The target is RimM, a bacterial protein that helps the small ribosomal subunit mature.

Target sequence: MKNRGKNNFASSVTDEFVILGKISQVHGIKGGVKVYSFTSPKTQILNYQPWYVKLKETWTPLTIQSTQVHGQYLLVYFENYHERDQAQLLQGAEIAIKSDQLPPLPPHEYYWKDLINLTVVNLEGITLGRVERLMETGSNDVLIIKNNKKEYLIPYLPKRFVKNIDLKTKQILVDWDPDF

Starting binder, a 66-residue helical minibinder: SWWIRFQKKILLRKLEKLIKKLKKDPGSKRIKKRIFYAITLFRIFGVAVVDPELNAIFQSYLAQLQ

Predicted starting complex, target first:
């Protein structure tokens, strides 16, 4: 699974935008802002342009003038935001890209957004539910599947537990016991 | 994460029950398969099993899976 930096975005994603980070606070007097990236690695967010920032309920494209990496955050300067008062307008804003900026993935790799709401069926044809979300654990990701009665936690291990993913029919085939 | 700790507790209770059932039915493929699910999730969640008896059973099953 190659979409680790997007595990927090499923409920906030529209068809048009994917949220990749957040502006936390102003830095200095020359318009700098601290950006916390939700991507992994955190600098991956810099590979996407343009960034859209939500201002007055509207997604506005901003042009990055410069960036510096500061461990847990990125220091970012935007074009036309050169003073502290201007930068304060950005504080707390979410950073997004348009969904079509996501790169195509190699075969058998999937974005988490594409797996949400897929129907999960086991090898016996029993429907277990729909993918509600994925959970990052530091090793393998875990599919969290819900129906009206039960929640399933299925390790994302291709071939072992996850046998097939079909985005056209919106189904995931798993080797899993529905009573576990 | 609190969610992971919560899931670890649920998995531990499931594993305890499955091991007791397996002792009563040692040939059960279904019980062994469910134990395998639980052990796999424990490995993924980075489990530290603190009960000495359960830890010994858990390590015995991990050895069988390698």
């Amino acid at each position: 699974m190659k979409n680790r930096g997007k595990n927090n975005f499923a409920s906030s994603v529209t068809d048009e935008f994917v949220i990749l980070g957040k502006i936390s606070q102003v830095h200095g007097i020359k318009g700098g802002v601290k950006v916390y990236s939700f991507t992994s690695p955190k600098t991956q967010i810099l590979n996407y342009q343009p960034w859209y920032v939500k201002l007055k309920e509207t997604w506005t494209p901003l042009t990055i003038q410069s960036t510096q990496v500061h461990g847990q955050y990125l220091l970012v300067y935007f074009e036309n935001y050169h003073e502290r008062d201007q930068a304060q307008l950005l504080q707390g804003a979410e950073i997004a890209i348009k969904s079509d900026q996501l790169p195509p993935l190699p075969p058998h790799e999937y974005y988490w957004k594409d797996l949400i709401n897929l129907t999960v069926v086991n090898l016996e044809g029993i429907t277990l539910g729909r993918v509600e979300r994925l959970m990052e654990t530091g090793s393998n990701d875990v599919l969290i599947i819900k129906n009206n009665k039960k929640e399933y936690l299925i390790p994302y291990l291709p071939k072992r537990f996850v046998k097939n993913i079909d985005l056209k029919t919106k189904q995931i085939l798993v080797d899993w016991d529905p009573d576990f | 994460s609190w969610w992971i700790r919560f899931q670890k507790k649920i998995l531990l209770r499931k594993l305890e029950k499955l091991i007791k059932k397996l002792k009563k039915d040692p040939g059960s493929k279904r019980i062994k398969k469910r134990i395998f699910y639980a052990i796999t999730l424990f490995r993924i969640f980075g489990v530290a099993v603190v009960d000495p008896e359960l830890n010994a059973i858990f390590q015995s099953y991990l050895a069988q899976l390698q």

The site combines strands and loops. The target's strands supply the nonpolar Met135, Val142, Leu153 and Pro155. Around them lie a loop from Thr137 to Asn140, another bearing Arg160 and Phe161, and a tail where Trp176 and Phe180 sit among Asp175, Asp177 and Asp179. The binder meets this surface mainly with its second helix, helped by its first. Below, residues numbered above 66 belong to the target and the rest to the binder.

All structures and effects here come from computation, not from experiment.

## Position 45

Does swapping Phe45 to Pro reduce the binder's affinity for the target? Yes, it is predicted to. Phe45, on the second helix, rests against the target's Thr137 and Leu153, and with proline the binder has no reliable placement. Proline removes the aromatic ring and cannot donate a backbone hydrogen bond, so both packing and helix may suffer. The starting design remains the running best.

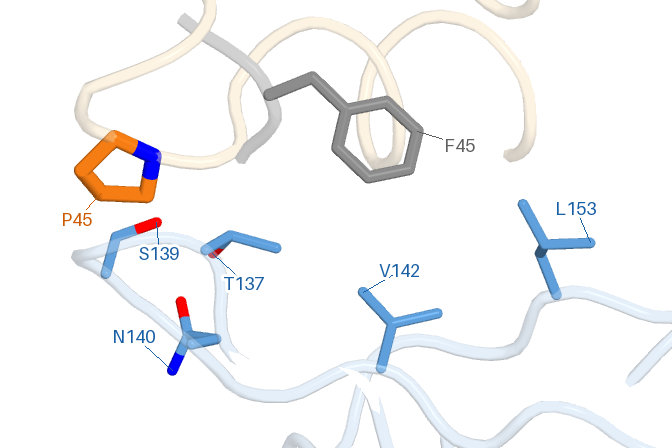
Phe45 to Pro, overlaid on the earlier pose near Thr137 and Leu153, with the old side chain gray, the new one orange and target residues blue. Each close-up shows one of several predicted models, with close polar atoms joined by dashes; the description keeps to bonds found in a majority of the models.

## Position 34

With Arg34 to Gln, does the binder become less sticky? No, it is predicted to become stickier. Arg34 forms salt bridges with the target's Asp177 and Asp179 and lies against Phe180. Glutamine gives up the bridges but hydrogen-bonds to Asp177 and keeps the packing, while the binder's Leu18 also reaches Phe180. The shorter, neutral side chain may let the tail settle more snugly. This candidate becomes the running best.

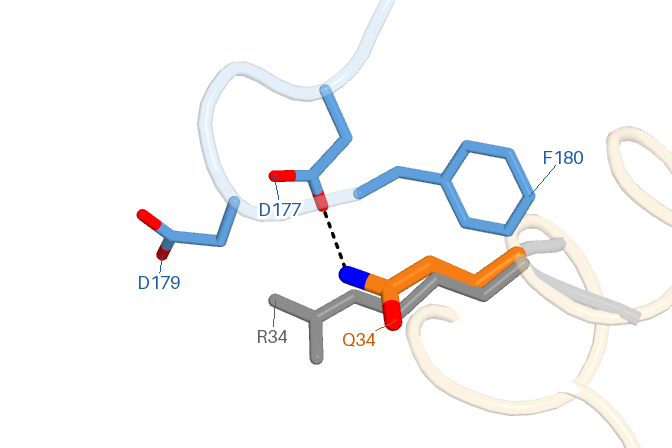
Arg34 to Gln beside the target's Asp177, Asp179 and Phe180.

## Positions 36, 37 and 45

Is a candidate with Phe36 to Leu, Tyr37 to Arg and Phe45 to Thr an improvement over the running best? No, it is a large predicted step backward. Three aromatic rings leave the second helix together: Phe36 from the target's Arg160 and Phe161, Tyr37 from Phe161 and the tail, and Phe45 from Thr137 and Leu153. No dependable binding arrangement emerges, and the blame cannot be divided. All three swaps are dropped.

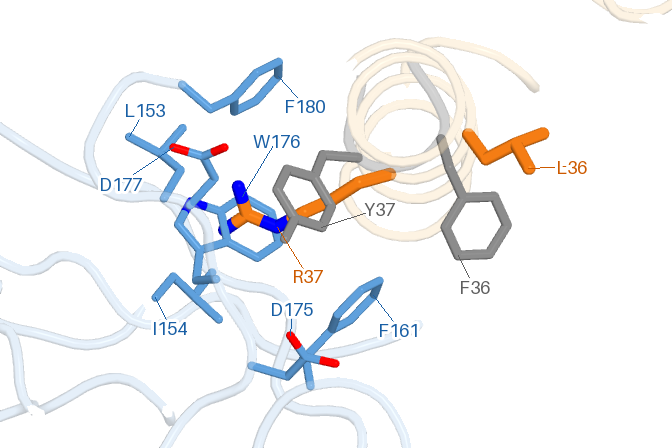
Tyr37 to Arg and Phe36 to Leu, overlaid on the earlier pose near Phe161, Trp176 and Phe180.

## Positions 37 and 44

What happens to binding with Tyr37 to Ser and Ile44 to Leu? It is predicted to go up. Serine still touches the target's Trp176 and Phe180, but loses tyrosine's contact with Phe161 and its hydrogen bond to the Asp177 backbone. Leucine stays against Asn140 and Pro155 while letting go of Thr137 and Ser139. These losses do not explain the gain, though leucine does suit a helix better than isoleucine. The pair enters the running best, with neither credited alone.

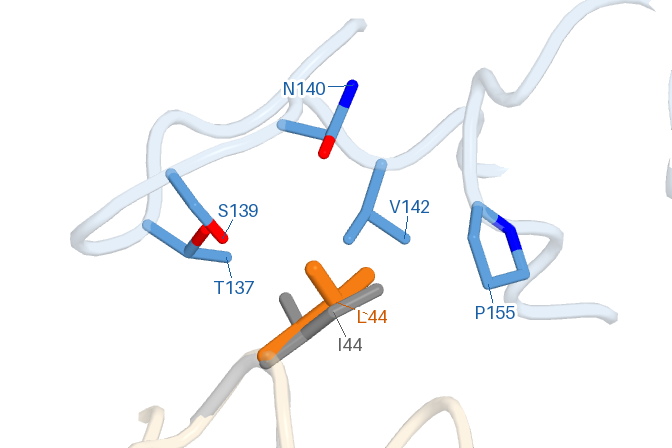
Ile44 to Leu near the target's Thr137, Asn140 and Pro155.

## Position 44

Is Leu44 to Asn likely to strengthen binding? No, it is expected to weaken it greatly. Leu44 covers the target's Pro155 and Asn140, whereas the asparagine candidate has no trustworthy bound position. The two side chains are similar in size, which suggests that a polar amide is a poor partner for the nonpolar proline ring. Leucine stays.

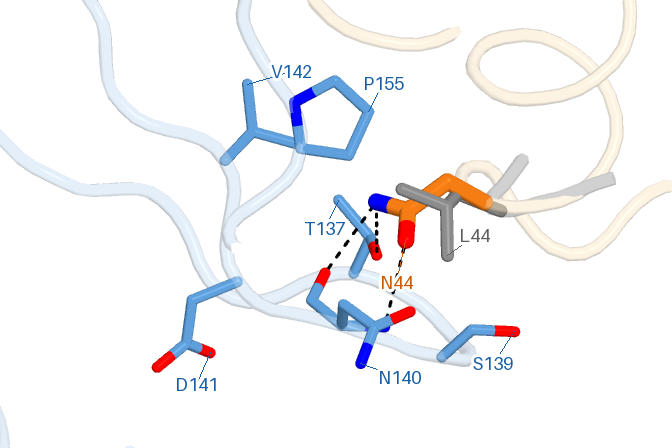
Leu44 to Asn near the target's Asn140, Val142 and Pro155.

## Position 33

Does Lys33 to Leu reduce affinity? Yes, the predicted drop is large. Lys33 reaches from the second helix to form a salt bridge with the target's Asp175. With leucine, the binder's position becomes uncertain, plausibly because a greasy side chain offers nothing to this acidic edge. Lysine is kept.

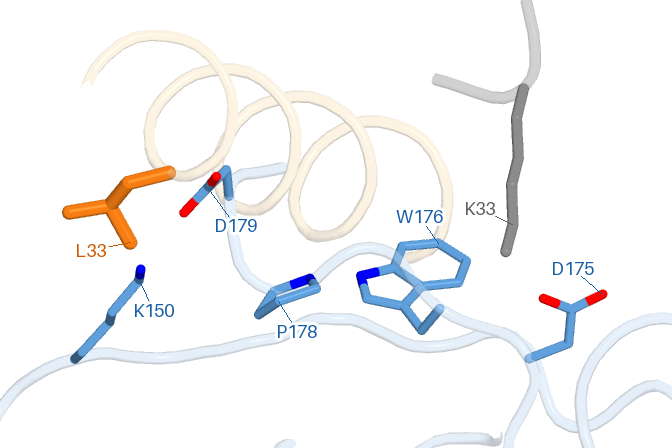
Lys33 to Leu, overlaid on the earlier pose near Asp175, Trp176 and Asp179.

## Positions 34 and 41

With Gln34 to Leu and Leu41 to Pro, does the binder become less sticky? Yes, much less, by prediction. Gln34 hydrogen-bonds to the target's Asp177, and Leu41 sits centrally against Leu153, Pro155 and Trp176. The candidate has no convincing docked arrangement. Leucine cannot make that hydrogen bond and proline may kink the main binding helix, so either could be responsible. Neither is retained.

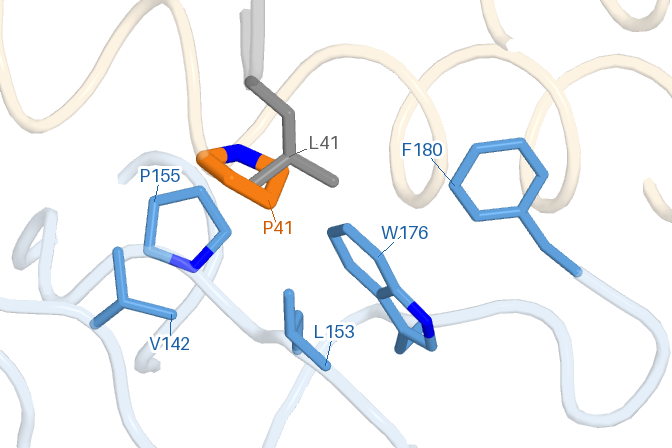
Leu41 to Pro, overlaid on the earlier pose near Leu153, Pro155 and Trp176.

## Position 30

Is Arg30 to His an improvement over the running best? No, it is a predicted step backward. Arg30, early in the second helix, forms salt bridges with both Asp177 and Asp179 of the target. Histidine manages only a hydrogen bond to Asp177. Shorter and mostly uncharged, it probably cannot serve both acids, and arginine stays.

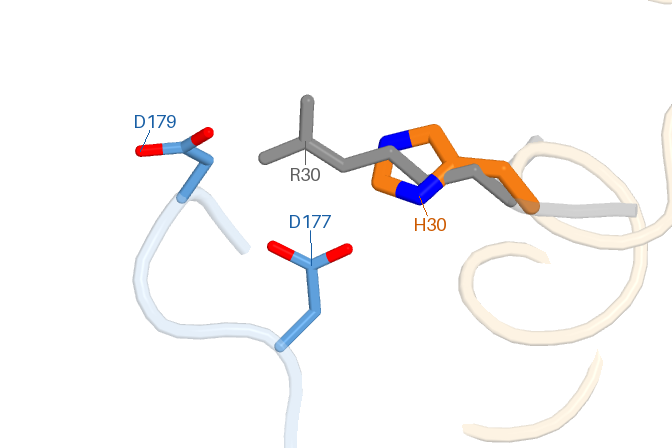
Arg30 to His beside the target's Asp177 and Asp179.

## Position 38

What happens to binding with Ala38 to Asp? It is predicted to fall steeply. Alanine's methyl group sits against the target's Phe180, and with aspartate the complex no longer takes a reliable shape. The swap likely presses a charge against an aromatic ring, close to a tail that is already negative. Alanine remains.

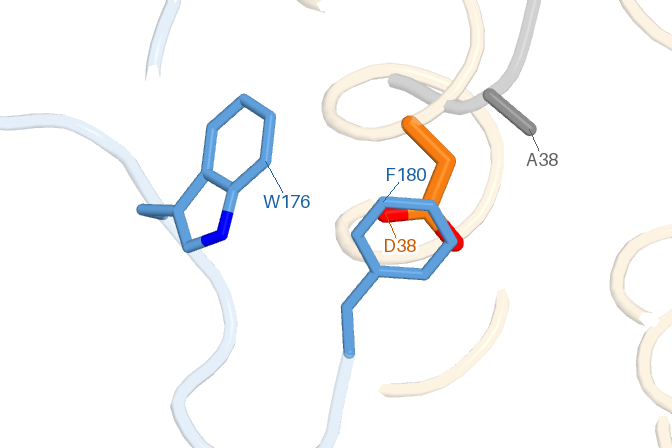
Ala38 to Asp, overlaid on the earlier pose near Trp176 and Phe180.

## Positions 30, 34 and 61

Are Arg30 to Glu, Gln34 to Lys and Tyr61 to Glu together likely to strengthen binding? No, they probably weaken it. Lys34 gains a salt bridge to the target's Asp177, but Glu30 loses arginine's two, and Glu61, on the third helix, loses tyrosine's faint touch on Asp175. Adding two acids near an acidic tail may outweigh the new bridge, though no swap is isolated. The running best is unchanged.

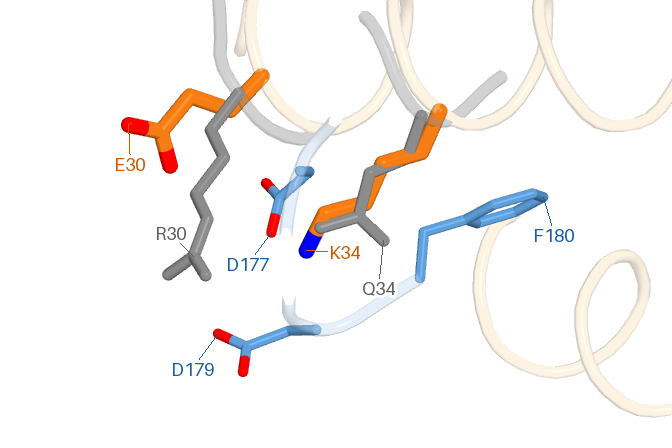
Gln34 to Lys and Arg30 to Glu near the target's Asp177, Asp179 and Phe180.

## Position 11

Does Leu11 to Met reduce affinity? Yes, and by a wide predicted margin. Leu11, on the first helix, only grazes the target's Phe180, and methionine makes no lasting contact. So small a change in contacts does not account for the result; leucine may help hold the binder's own helices together. It stays.

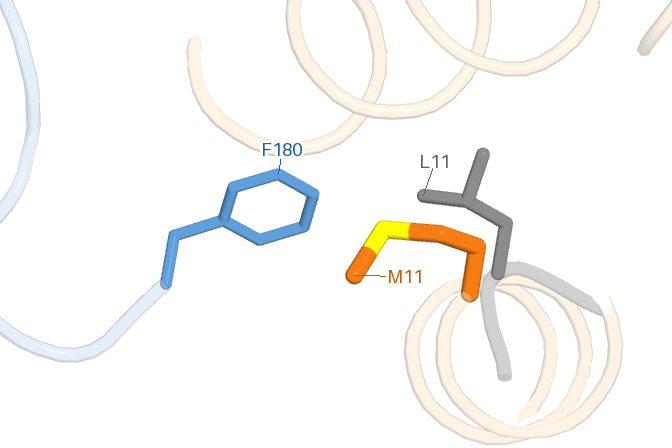
Leu11 to Met near the target's Phe180.

## Position 61

With Tyr61 to Thr, does the binder become less sticky? Yes, it is modelled as less sticky. Tyr61 just brushes the target's Asp175, and threonine has no consistent contact. That loss seems too minor to be the whole cause, and the ring may also support the binder's fold. Tyrosine is kept.

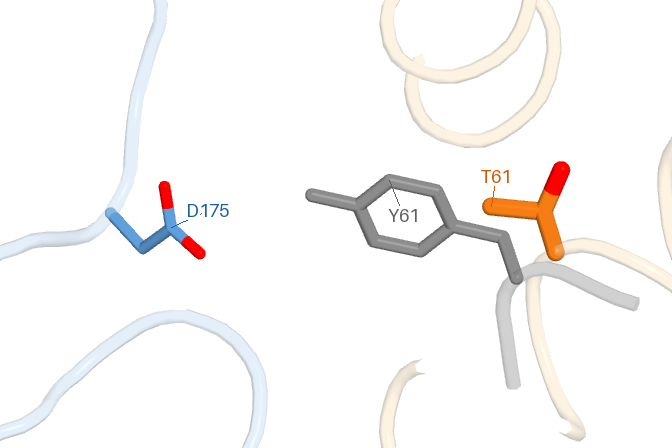
Tyr61 to Thr near the target's Asp175.

## Positions 45 and 65

Is the candidate with Phe45 to Asn and Leu65 to Val an improvement? No, it is predicted to be far worse than the running best. Phe45 lies against the target's Thr137, and Leu65, on the third helix, against Arg160. With both shortened, the binder cannot be placed with confidence. The effects are inseparable, but every candidate so far that removes Phe45 has fared worse, hinting that its nonpolar bulk matters. Both swaps are discarded.

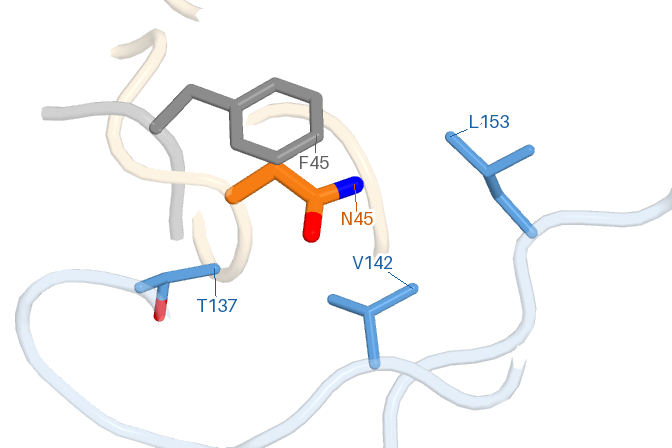
Phe45 to Asn, overlaid on the earlier pose near Thr137, Val142 and Leu153.

## Position 44 again

What happens to binding with Leu44 to Phe? It likely goes down. Phenylalanine keeps leucine's contacts with the target's Asn140 and Pro155, reaches Val142 and Leu157, and adds a backbone hydrogen bond with Thr137. Touching more does not help here, perhaps because the ring crowds the site. Taken with the asparagine result, this suggests a preference for a medium-sized nonpolar side chain. Leucine is retained.

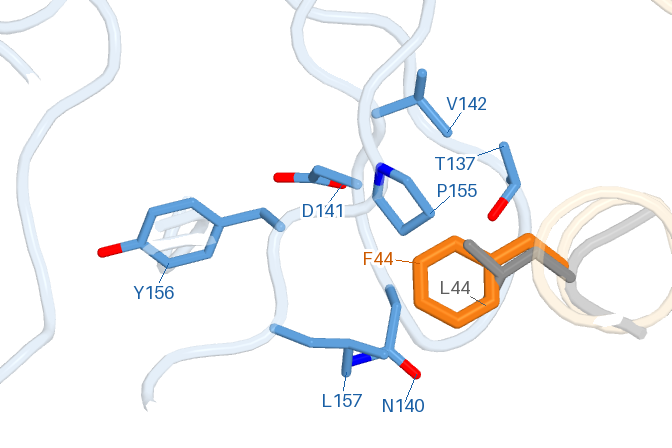
Leu44 to Phe among the target's Asn140, Val142, Pro155 and Leu157.

## Position 46

Is Gly46 to Ser likely to strengthen binding? Yes, it is predicted to. Neither residue has a stable contact with the target, but others shift: the binder's Leu41 gains Val142, Val47 gains Gly138 and Ser139, and Leu18 leaves Phe180. Replacing flexible glycine may steady the end of the second helix against the target's loop. This candidate becomes the running best.

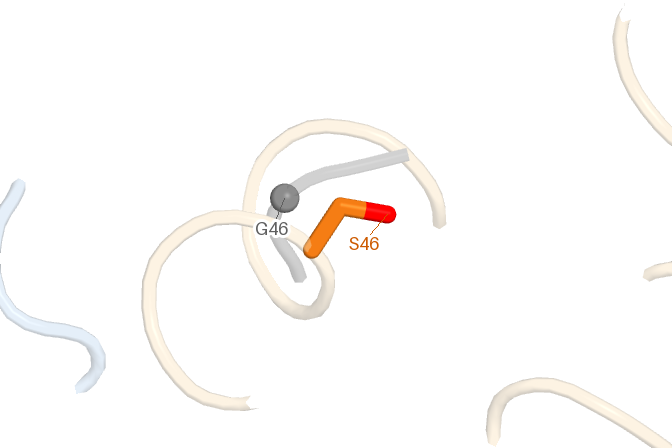
Gly46 to Ser, with no target residue close enough to be drawn.

## Positions 2, 36 and 40

Do Trp2 to Met, Phe36 to Asp and Thr40 to Val reduce affinity? No, together they are predicted to raise it. Asp36 trades phenylalanine's packing on the target's Arg160 and Phe161 for a salt bridge with Arg160. Val40 keeps threonine's contacts with Pro155 and Phe161, with a methyl replacing the hydroxyl. Position 2 stays clear of the target. The charge pairing and the greasier contact are both plausible contributors, and all three swaps join the running best.

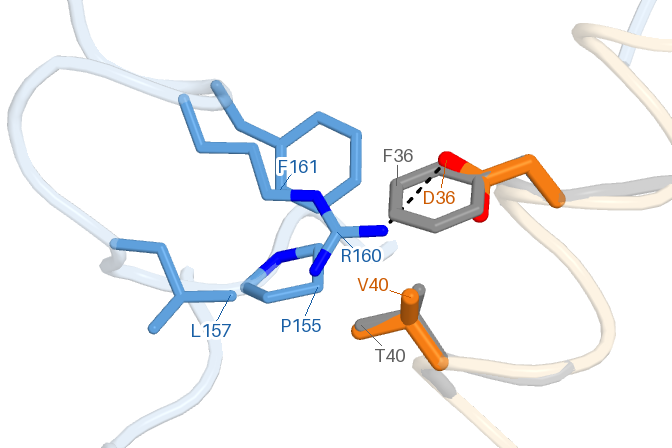
Thr40 to Val and Phe36 to Asp near the target's Pro155, Arg160 and Phe161.

## Positions 7 and 41

With Gln7 to Asn and Leu41 to Ile, does the binder become less sticky? Yes, the prediction is much less sticky. The shorter Asn7 hardly reaches the target's Leu153. Ile41 keeps Pro155 and Trp176 but loses Val142 and Leu153, and the binder's Phe45 also slips off Val142. Together the swaps seem to loosen the packing over the target's strands. Neither is carried forward.

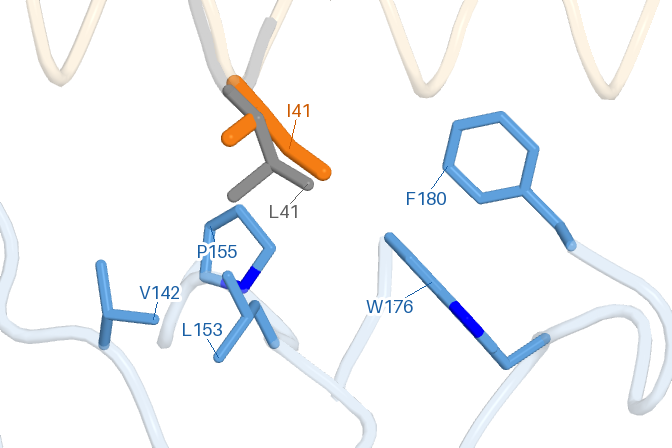
Leu41 to Ile near the target's Val142, Leu153, Pro155 and Trp176.

## Positions 16, 29 and 57

Is the candidate with Glu16 to Ser, Lys29 to Glu and Ile57 to Glu an improvement over the running best? No, it is predicted to be about on par. These positions, one on each helix, make no regular contact with the target before or after, which probably explains the tolerance. The running best stands.

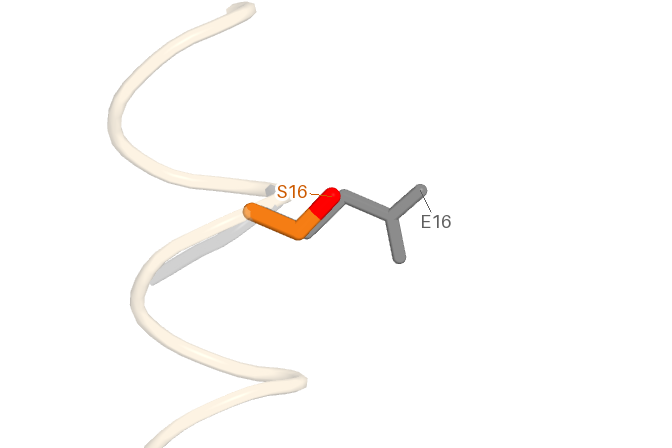
Glu16 to Ser, with no target residue near enough to appear.

## The best design and what the target wants

The best design overall carries Trp2 to Met, Arg34 to Gln, Phe36 to Asp, Tyr37 to Ser, Thr40 to Val, Ile44 to Leu and Gly46 to Ser. It is predicted to bind far better than the start, with a confidently modelled interface.

Final sequence: SMWIRFQKKILLRKLEKLIKKLKKDPGSKRIKKQIDSAIVLFRLFSVAVVDPELNAIFQSYLAQLQ

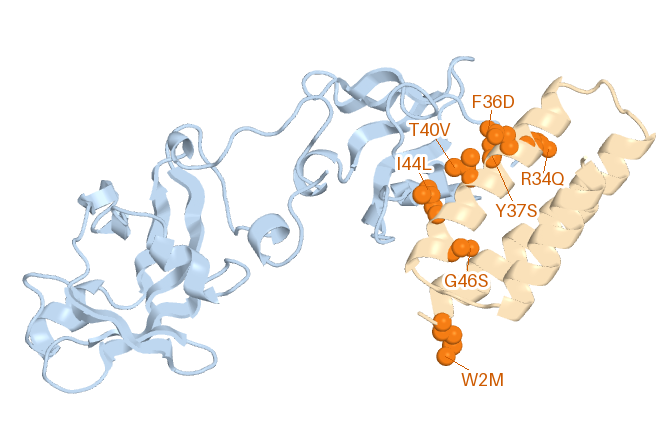
The whole final complex, with the target pale blue, the binder pale orange and side chains that differ from the start as orange spheres.

The predictions favor an unbroken second helix with a nonpolar center. Val40, Leu41, Leu44 and Phe45 cover the target's patch around Val142, Leu153 and Pro155, and shape appears to matter, with leucine preferred at 44 and probably at 41. The binder's Trp3 and Gln7 flank this center at Leu153, while Val47 and Ala48 meet the Thr137 loop, apparently helped by serine at 46.

At the rim, the predictions favor Arg30 and Lys33 facing the acidic tail, neutral Gln34 at Asp177, and small Ala38 against Phe180. Asp36 opposite Arg160 and Ser37 beside Trp176 also fit, though each is supported only in combination with other swaps. Leu11 and Tyr61 are worth keeping despite their slight contacts.

The changes to avoid, on these predictions, are proline in the binding helix, polar residues in its nonpolar center, a bulky ring at 44, an acid against Phe180, and loss of the positive charges at 30 and 33.